Mutating a minibinder against a D-alanyl-D-alanine dipeptidase

Our target was a D-alanyl-D-alanine dipeptidase from a Pseudomonadota bacterium, possibly just one domain of the protein.

Target sequence: MFSDANLPEPLVIQEIENPVRLVEINAADHIFFNPRYTSVRTIRAYTYDLLKQARRHLPENCHFVIYEAYRPMSAQVELWNGVVTRLSRQHPHLDVDSEELIAMCDVFAANPYRQGSGHQSGAAVDISLVDDNGTEYDMGGEVRGFDNTADFDCPEISAQARKNREILREALAKVGMVNYPSEWWHYSFGDRLWARLTGSKLAIFGKLDK

The binder had 75 residues and began as: MEEEEEERAIRELRELAAQLDELAERRHSGDLSPEEQDRIDAQIDELHDAVIEIAFSYRGFRSPRFFFDRRDAER

In silico complex, binder last:
Amino acid sequence: MFSDANLPEPLVIQEIENPVRLVEINAADHIFFNPRYTSVRTIRAYTYDLLKQARRHLPENCHFVIYEAYRPMSAQVELWNGVVTRLSRQHPHLDVDSEELIAMCDVFAANPYRQGSGHQSGAAVDISLVDDNGTEYDMGGEVRGFDNTADFDCPEISAQARKNREILREALAKVGMVNYPSEWWHYSFGDRLWARLTGSKLAIFGKLDK
Amino acid sequence: MEEEEEERAIRELRELAAQLDELAERRHSGDLSPEEQDRIDAQIDELHDAVIEIAFSYRGFRSPRFFFDRRDAER
Repeated sequence: MFSDANLPEPLVIQEIENPVRLVEINAADHIFFNPRYTSVRTIRAYTYDLLKQARRHLPENCHFVIYEAYRPMSAQVELWNGVVTRLSRQHPHLDVDSEELIAMCDVFAANPYRQGSGHQSGAAVDISLVDDNGTEYDMGGEVRGFDNTADFDCPEISAQARKNREILREALAKVGMVNYPSEWWHYSFGDRLWARLTGSKLAIFGKLDK
Repeated sequence: MEEEEEERAIRELRELAAQLDELAERRHSGDLSPEEQDRIDAQIDELHDAVIEIAFSYRGFRSPRFFFDRRDAER
């Protein structure tokens, strides 16, 4: 199972004060959006441009479907607070702001008041594949299915699902986007996680709002 | 690495990132002539390559399989 605990922390260059260009995910671009997890359908303009270029590396009748790209600070705070509430109830002897409880929460969600999620930069996507009819490819697990099938290299998925995961990764690699190995659906370029996975000491895209 | 060299790389990357977003938005939203499209495409490719070069030449890091795959399709 992949762990990034020992990867060095990059310096994040682009921070909140820099202007950012978000665009909407639009089916006219043959890049689709599934609103299962969020109604926010915006993405960093450059990240969307990379996806448009990556499309030429997909097989015929194969298209990207995005489940989440940009996640506003308010949405990340809501996710975090939900985890804090749940774990606080499970551990009533710990104060809600204790280091021990916060460390447990970090396992389940990125802390928006610290490093945050790469989604907060608009440079990360939770992404899968669909055919021309909108039928999702078998990827061996659901997007955000946090079970053993979440690892990209999960040995228990079918041969077809493994091939489909490789189709996704190979297309996105052509444009410099990298997979987070613990989440087969998560890809990014230029954010904190991208820098950690590639060995760059500098991340060029950071959180877009406070 | 020297602190002045680091500061220069940071400032340069910040400027490149802003330009990439601006050009990508222009390409996304514009009624571009074929000539304008070619110019913007070349600019984005150049800036993307510059981001990679600065990120990895700063401290000498290399990650060949992630940063050269963008150009494999051109062969």

The site took in a helix around target Y46 and D49, nearby R21 and R44, and the stretch from F189 to F205. The binder faced it with two helices and a trailing loop. Every structure and binding outcome here was predicted, with no measurement behind it. Mutations always refer to the binder, and each mutant was made from, and compared with, the best design so far, called the template.

1. With F56Y/R70A, the binder was predicted to bind about as strongly as before. F56 had rested on target T198 and S200, while R70 had hydrogen-bonded to target Q53 and K174. Neither replacement kept a steady contact, but the binder shifted and gained contacts with target G199 and L202, which may have compensated. The template stayed.

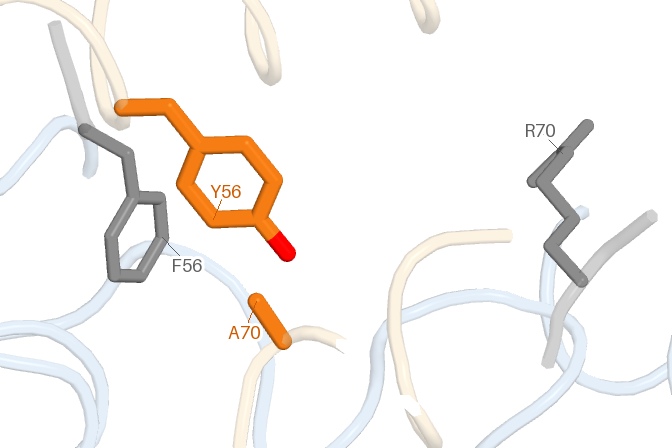
F56Y/R70A, with the old binder overlaid on the new pose, old side chains gray and new ones orange; target residues would be blue, but none is close enough to draw. Throughout, dashed lines are the polar contacts of just the one model drawn; the text goes by what most predictions agree on, which may be fewer bonds.

2. The I52E mutant's affinity was estimated to be close to the template's, and it was not kept. Isoleucine had packed against target F189 and W194, whereas glutamate only grazed F189. A charge usually suits an aromatic patch poorly, so the contacts did not explain this tolerance.

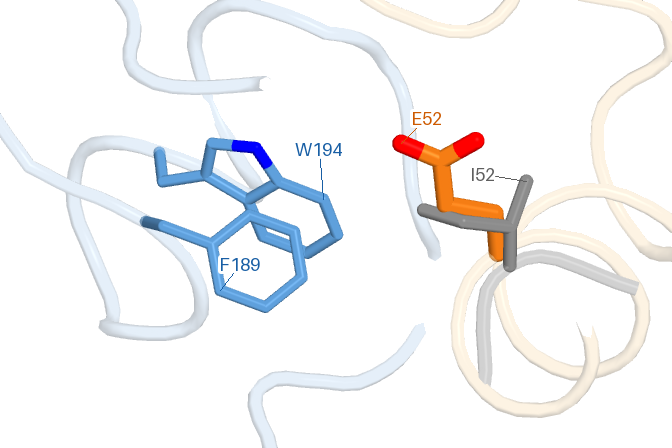
I52E beside target F189 and W194.

3. The binder was changed by R59L, and what followed was a predicted impairment. Arginine had lain against target K201, but the mutant could not be placed reliably. Perhaps this loop position needed a flexible chain with a polar tip. R59 remained.

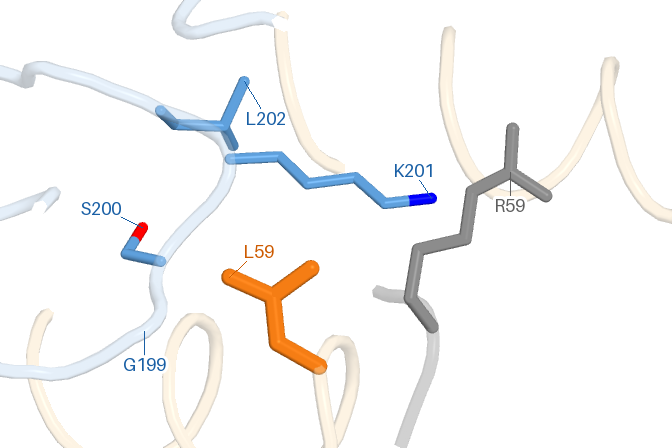
R59L with target G199, S200, K201 and L202.

4. I44Q/F56H was computed to be binding-neutral. Glutamine leaned on target Y46 as isoleucine had, suggesting that this contact could accept a polar residue. Histidine lost the hold F56 had on target T198 and S200, and the pose moved. Neither mutation was kept.

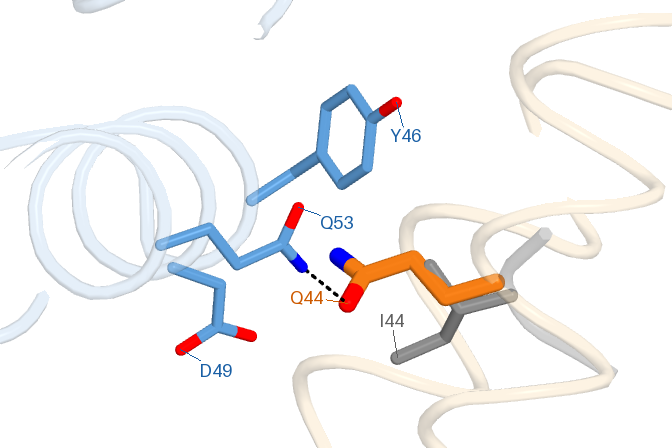
I44Q near target Y46, D49 and Q53.

5. Let's talk about A24T. It hurt predicted binding badly and was dropped. Alanine had nestled against target A45, Y46 and D49, and with threonine no dependable pose emerged. The likely reason was space: a branched side chain is hard to fit where a methyl group already meets the opposing helix.

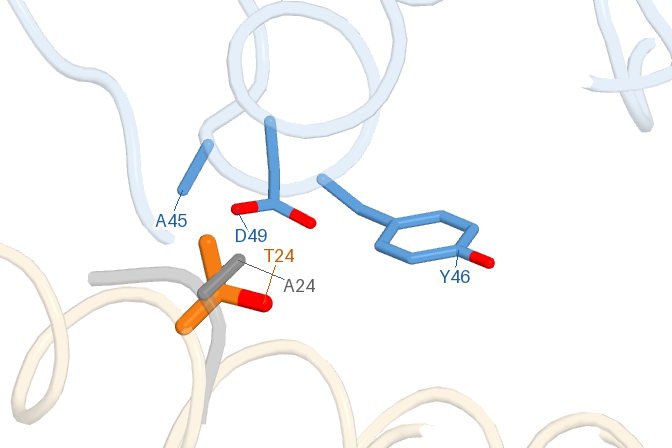
A24T overlaid on the earlier pose, with target A45, Y46 and D49.

6. With R59Y, the binder was expected to bind less strongly, so the template held. Arginine had met target K201, while tyrosine, like leucine, left the placement uncertain. A hydroxyl on a rigid ring was apparently no substitute for a flexible polar chain.

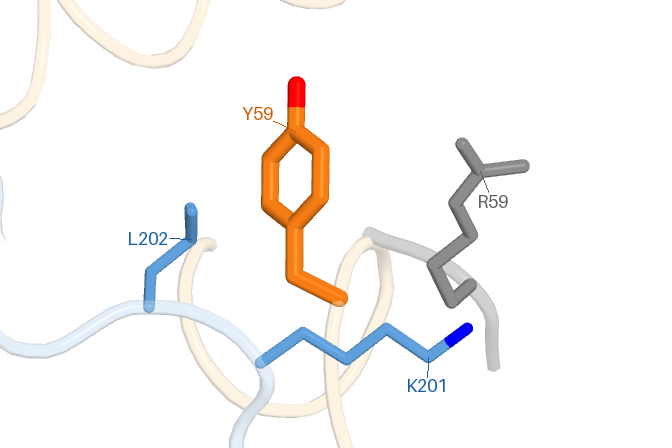
R59Y overlaid on the earlier pose, with target K201 and L202.

7. The Q43R/F68P mutant's affinity was estimated to be higher, and it became the template. Position 43 had no steady contact before or after, and proline only brushed target Y180 where phenylalanine had held nothing. As the pose shifted, binder F66 and F67 left their partners and binder D72 formed a salt bridge with target R192. Proline may have redirected the loop, but neither mutation was tested alone.

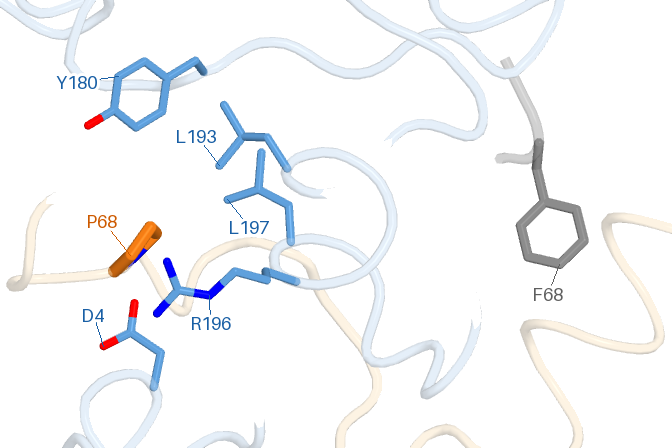
F68P, with the old binder overlaid on the new pose, near target D4, Y180, L193, R196 and L197.

8. The binder was changed by I44A/P64S, and the predicted result was severe impairment. Alanine lost isoleucine's light touch on target Y46 and D49, while position 64 had no steady contact either way. The pose moved, and the bridge from binder D72 to target R192 disappeared. Lost bulk or a looser loop could have been responsible, and both mutations were discarded.

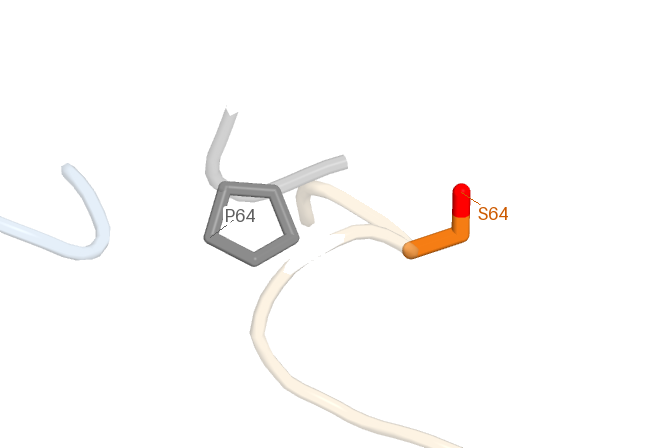
P64S, with the old binder overlaid on the new pose and no target residue close enough to draw.

9. H48L/S63E was a loss for predicted binding and was set aside. Histidine had hydrogen-bonded to target Y46 and packed on both it and F189. Leucine, which has no polar group, kept only F189 in a shifted pose. Position 63 made no steady contact in either form, so the missing hydrogen bond was a plausible cause, though not an isolated one.

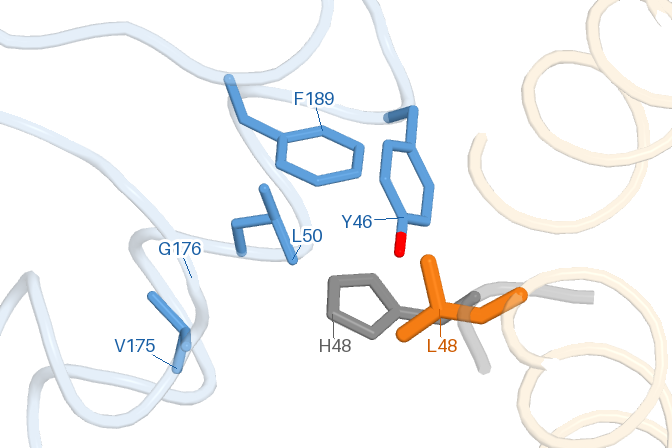
H48L among target Y46, L50, V175, G176 and F189.

10. Let's talk about H28F. It hurt binding in the prediction, so histidine stayed. H28 had packed on target V23 and Y48 and hydrogen-bonded to K52. Phenylalanine lay against target Y48, D49 and K52 but could not form that bond. Binder R27 also lost its salt bridge to target D49, and binder D41 came near that same negative charge. This polar edge seemed to need more than a ring.

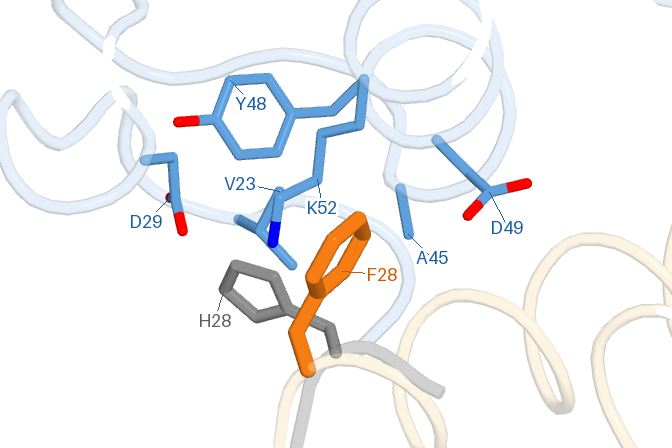
H28F among target V23, D29, A45, Y48, D49 and K52.

11. With R14L, the binder was predicted to bind less strongly, and the mutation was dropped. Both side chains packed on target I13, although the pose shifted and binder E6 left target L11. The contacts offered no clear explanation.

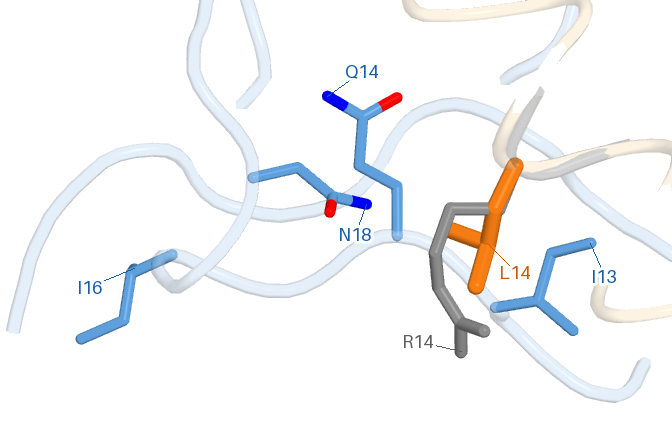
R14L near target I13, Q14, I16 and N18.

12. The V51A mutant's affinity was estimated to be far higher, making it the new template. Valine had touched target F189 and I204, while alanine kept only I204. So the predicted gain came from a smaller side chain, perhaps because it relieved crowding against this hydrophobic patch. Alanine also favors a helix more than valine does.

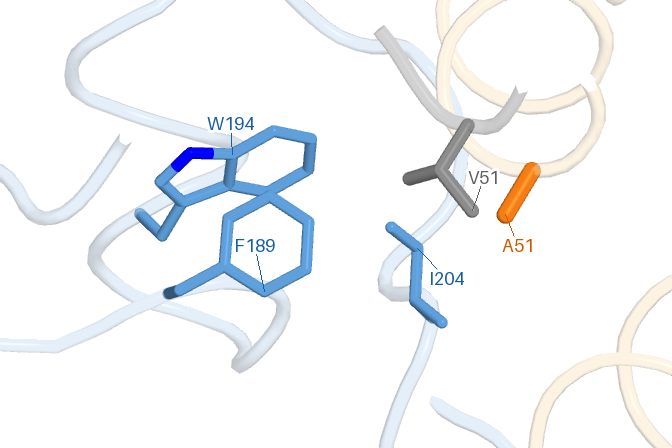
V51A beside target F189, W194 and I204.

13. The binder was changed by E6R, with no net effect on computed binding. Glutamate had packed on target L11, whereas arginine skimmed target Q14 and L202. Charge seemed to matter little at this peripheral position, and the template stayed.

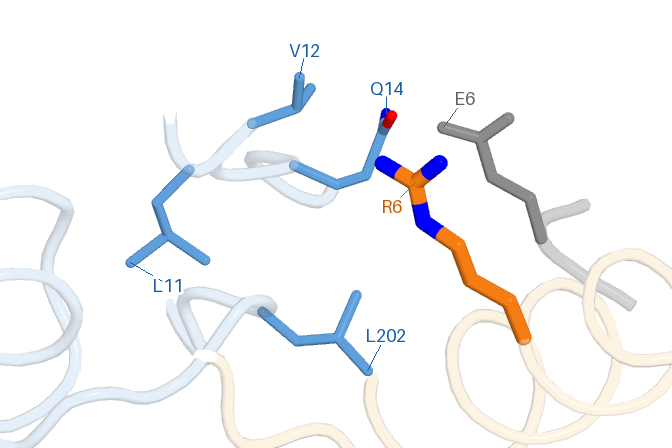
E6R near target L11, V12, Q14 and L202.

14. F67L was predicted to be binding-neutral and was not adopted. Phenylalanine had by then settled on target R114, while leucine made only glancing contact with target E9 and Q115. Those changing partners suggested that this part of the loop had no fixed seat.

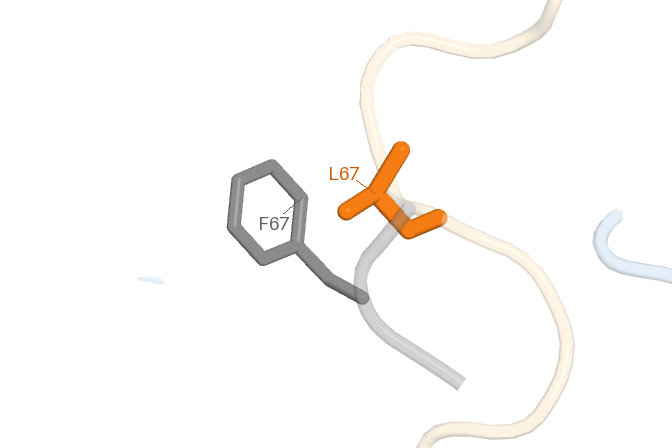
F67L, with the old binder overlaid on the new pose and no target residue close enough to draw.

15. Let's talk about S29R/A55V/E74R. It helped predicted binding and became the template. Position 29 had no steady contact either way. A55 had packed on target W194 and L202, with backbone hydrogen bonds to K201 and L202; in the shifted pose, valine packed on W194 and I204, and binder I52 also reached W194. R74 gave up all of glutamate's contacts, including a salt bridge to target R192. Better hydrophobic packing may have outweighed those losses, but no single mutation could be credited.

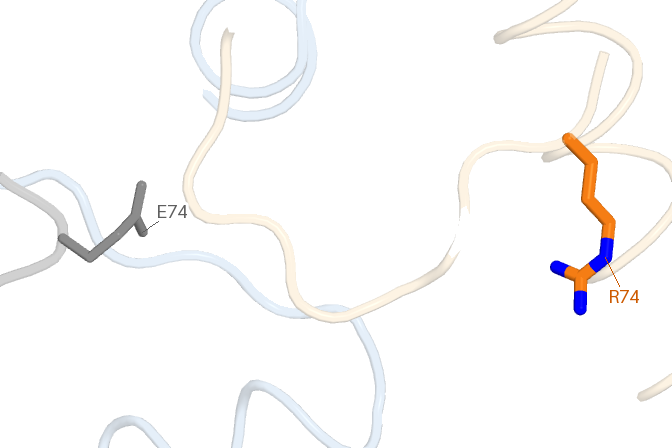
E74R, with the old binder overlaid on the new pose and no target residue close enough to draw.

16. With L20M/R59Q/F66E, the binder was expected to bind about as strongly, so the template stood. Methionine took over leucine's packing on target Y46, and position 66 had no steady partner before or after. Glutamine kept arginine's contact with target K201, hydrogen-bonded to its backbone and reached S200. That fitted a preference for flexible polar chains at 59, although other mutations came with it.

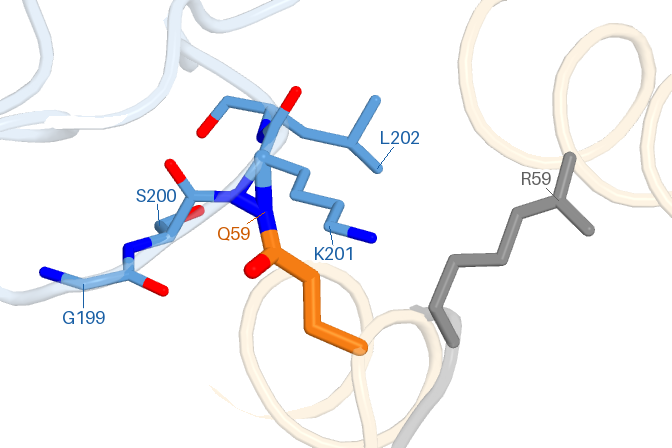
R59Q with target G199, S200, K201 and L202.

17. The A18G/F67L/R71K mutant's affinity was estimated to be near the template's, and it was not kept. Glycine lost alanine's faint contact with target P19. As the pose shifted, position 67 left target T198 and G199 to graze the region around D4 to P8, and the previously unengaged position 71 brushed target D106 and A110. These contacts appeared to carry little weight.

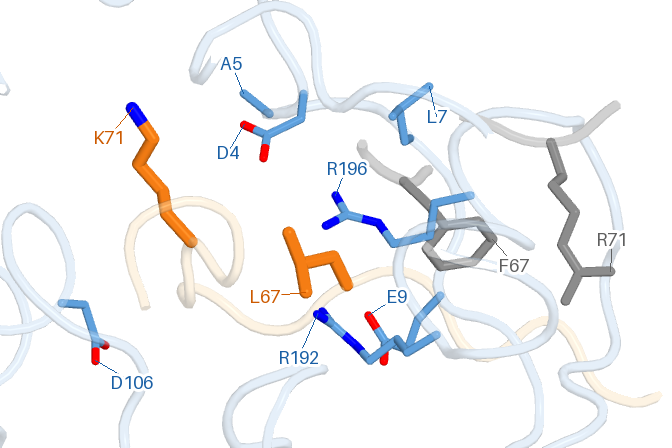
F67L/R71K, with the old binder overlaid on the new pose, near target D4, A5, L7, E9, D106, R192 and R196.

The best design was the mutant from trial 15, carrying S29R/Q43R/V51A/A55V/F68P/E74R. It had a confidently modelled interface and was predicted to bind far better than the starting binder.

Final sequence: MEEEEEERAIRELRELAAQLDELAERRHRGDLSPEEQDRIDARIDELHDAAIEIVFSYRGFRSPRFFPDRRDARR

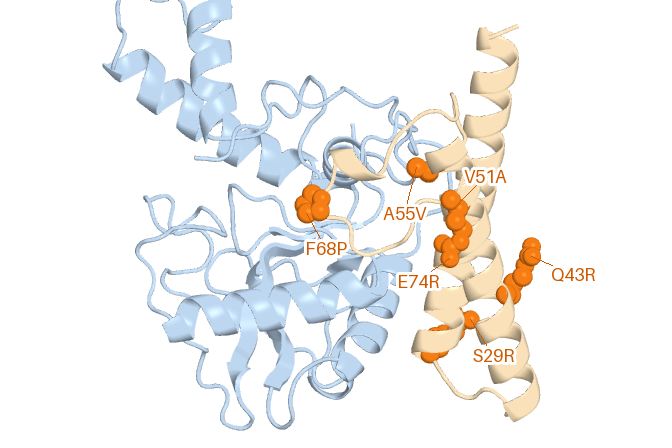
The final complex, with the target pale blue, the binder pale orange and side chains that differ from the start as orange spheres.

So what did this target want? Along the binder's first helix, the predictions favored a tiny alanine at 24, against target A45, Y46 and D49, and histidine at 28 to hydrogen-bond with target K52. Around them, binder D21, E25 and R27 formed salt bridges with target R44, R21 and D49, respectively, though none was mutated. Target Y46 was met by a hydrophobic chain at binder 20 and a hydrogen bond from binder H48.

On the second helix, the predictions favored alanine over valine at 51, with binder I52, V55 and F56 covering the patch of target F189, W194, T198 and I204, although 52 and 56 had tolerated substitution. At binder 59, beside target K201, a flexible polar chain fared best, while position 67 was permissive.

The predictions argued against branching at 24 or 51, phenylalanine at 28, leucine at 14, and leucine or tyrosine at 59, as well as the pairs I44A/P64S and H48L/S63E. Overall, they favored small residues where the fit appeared close and polar partners for the target's polar groups.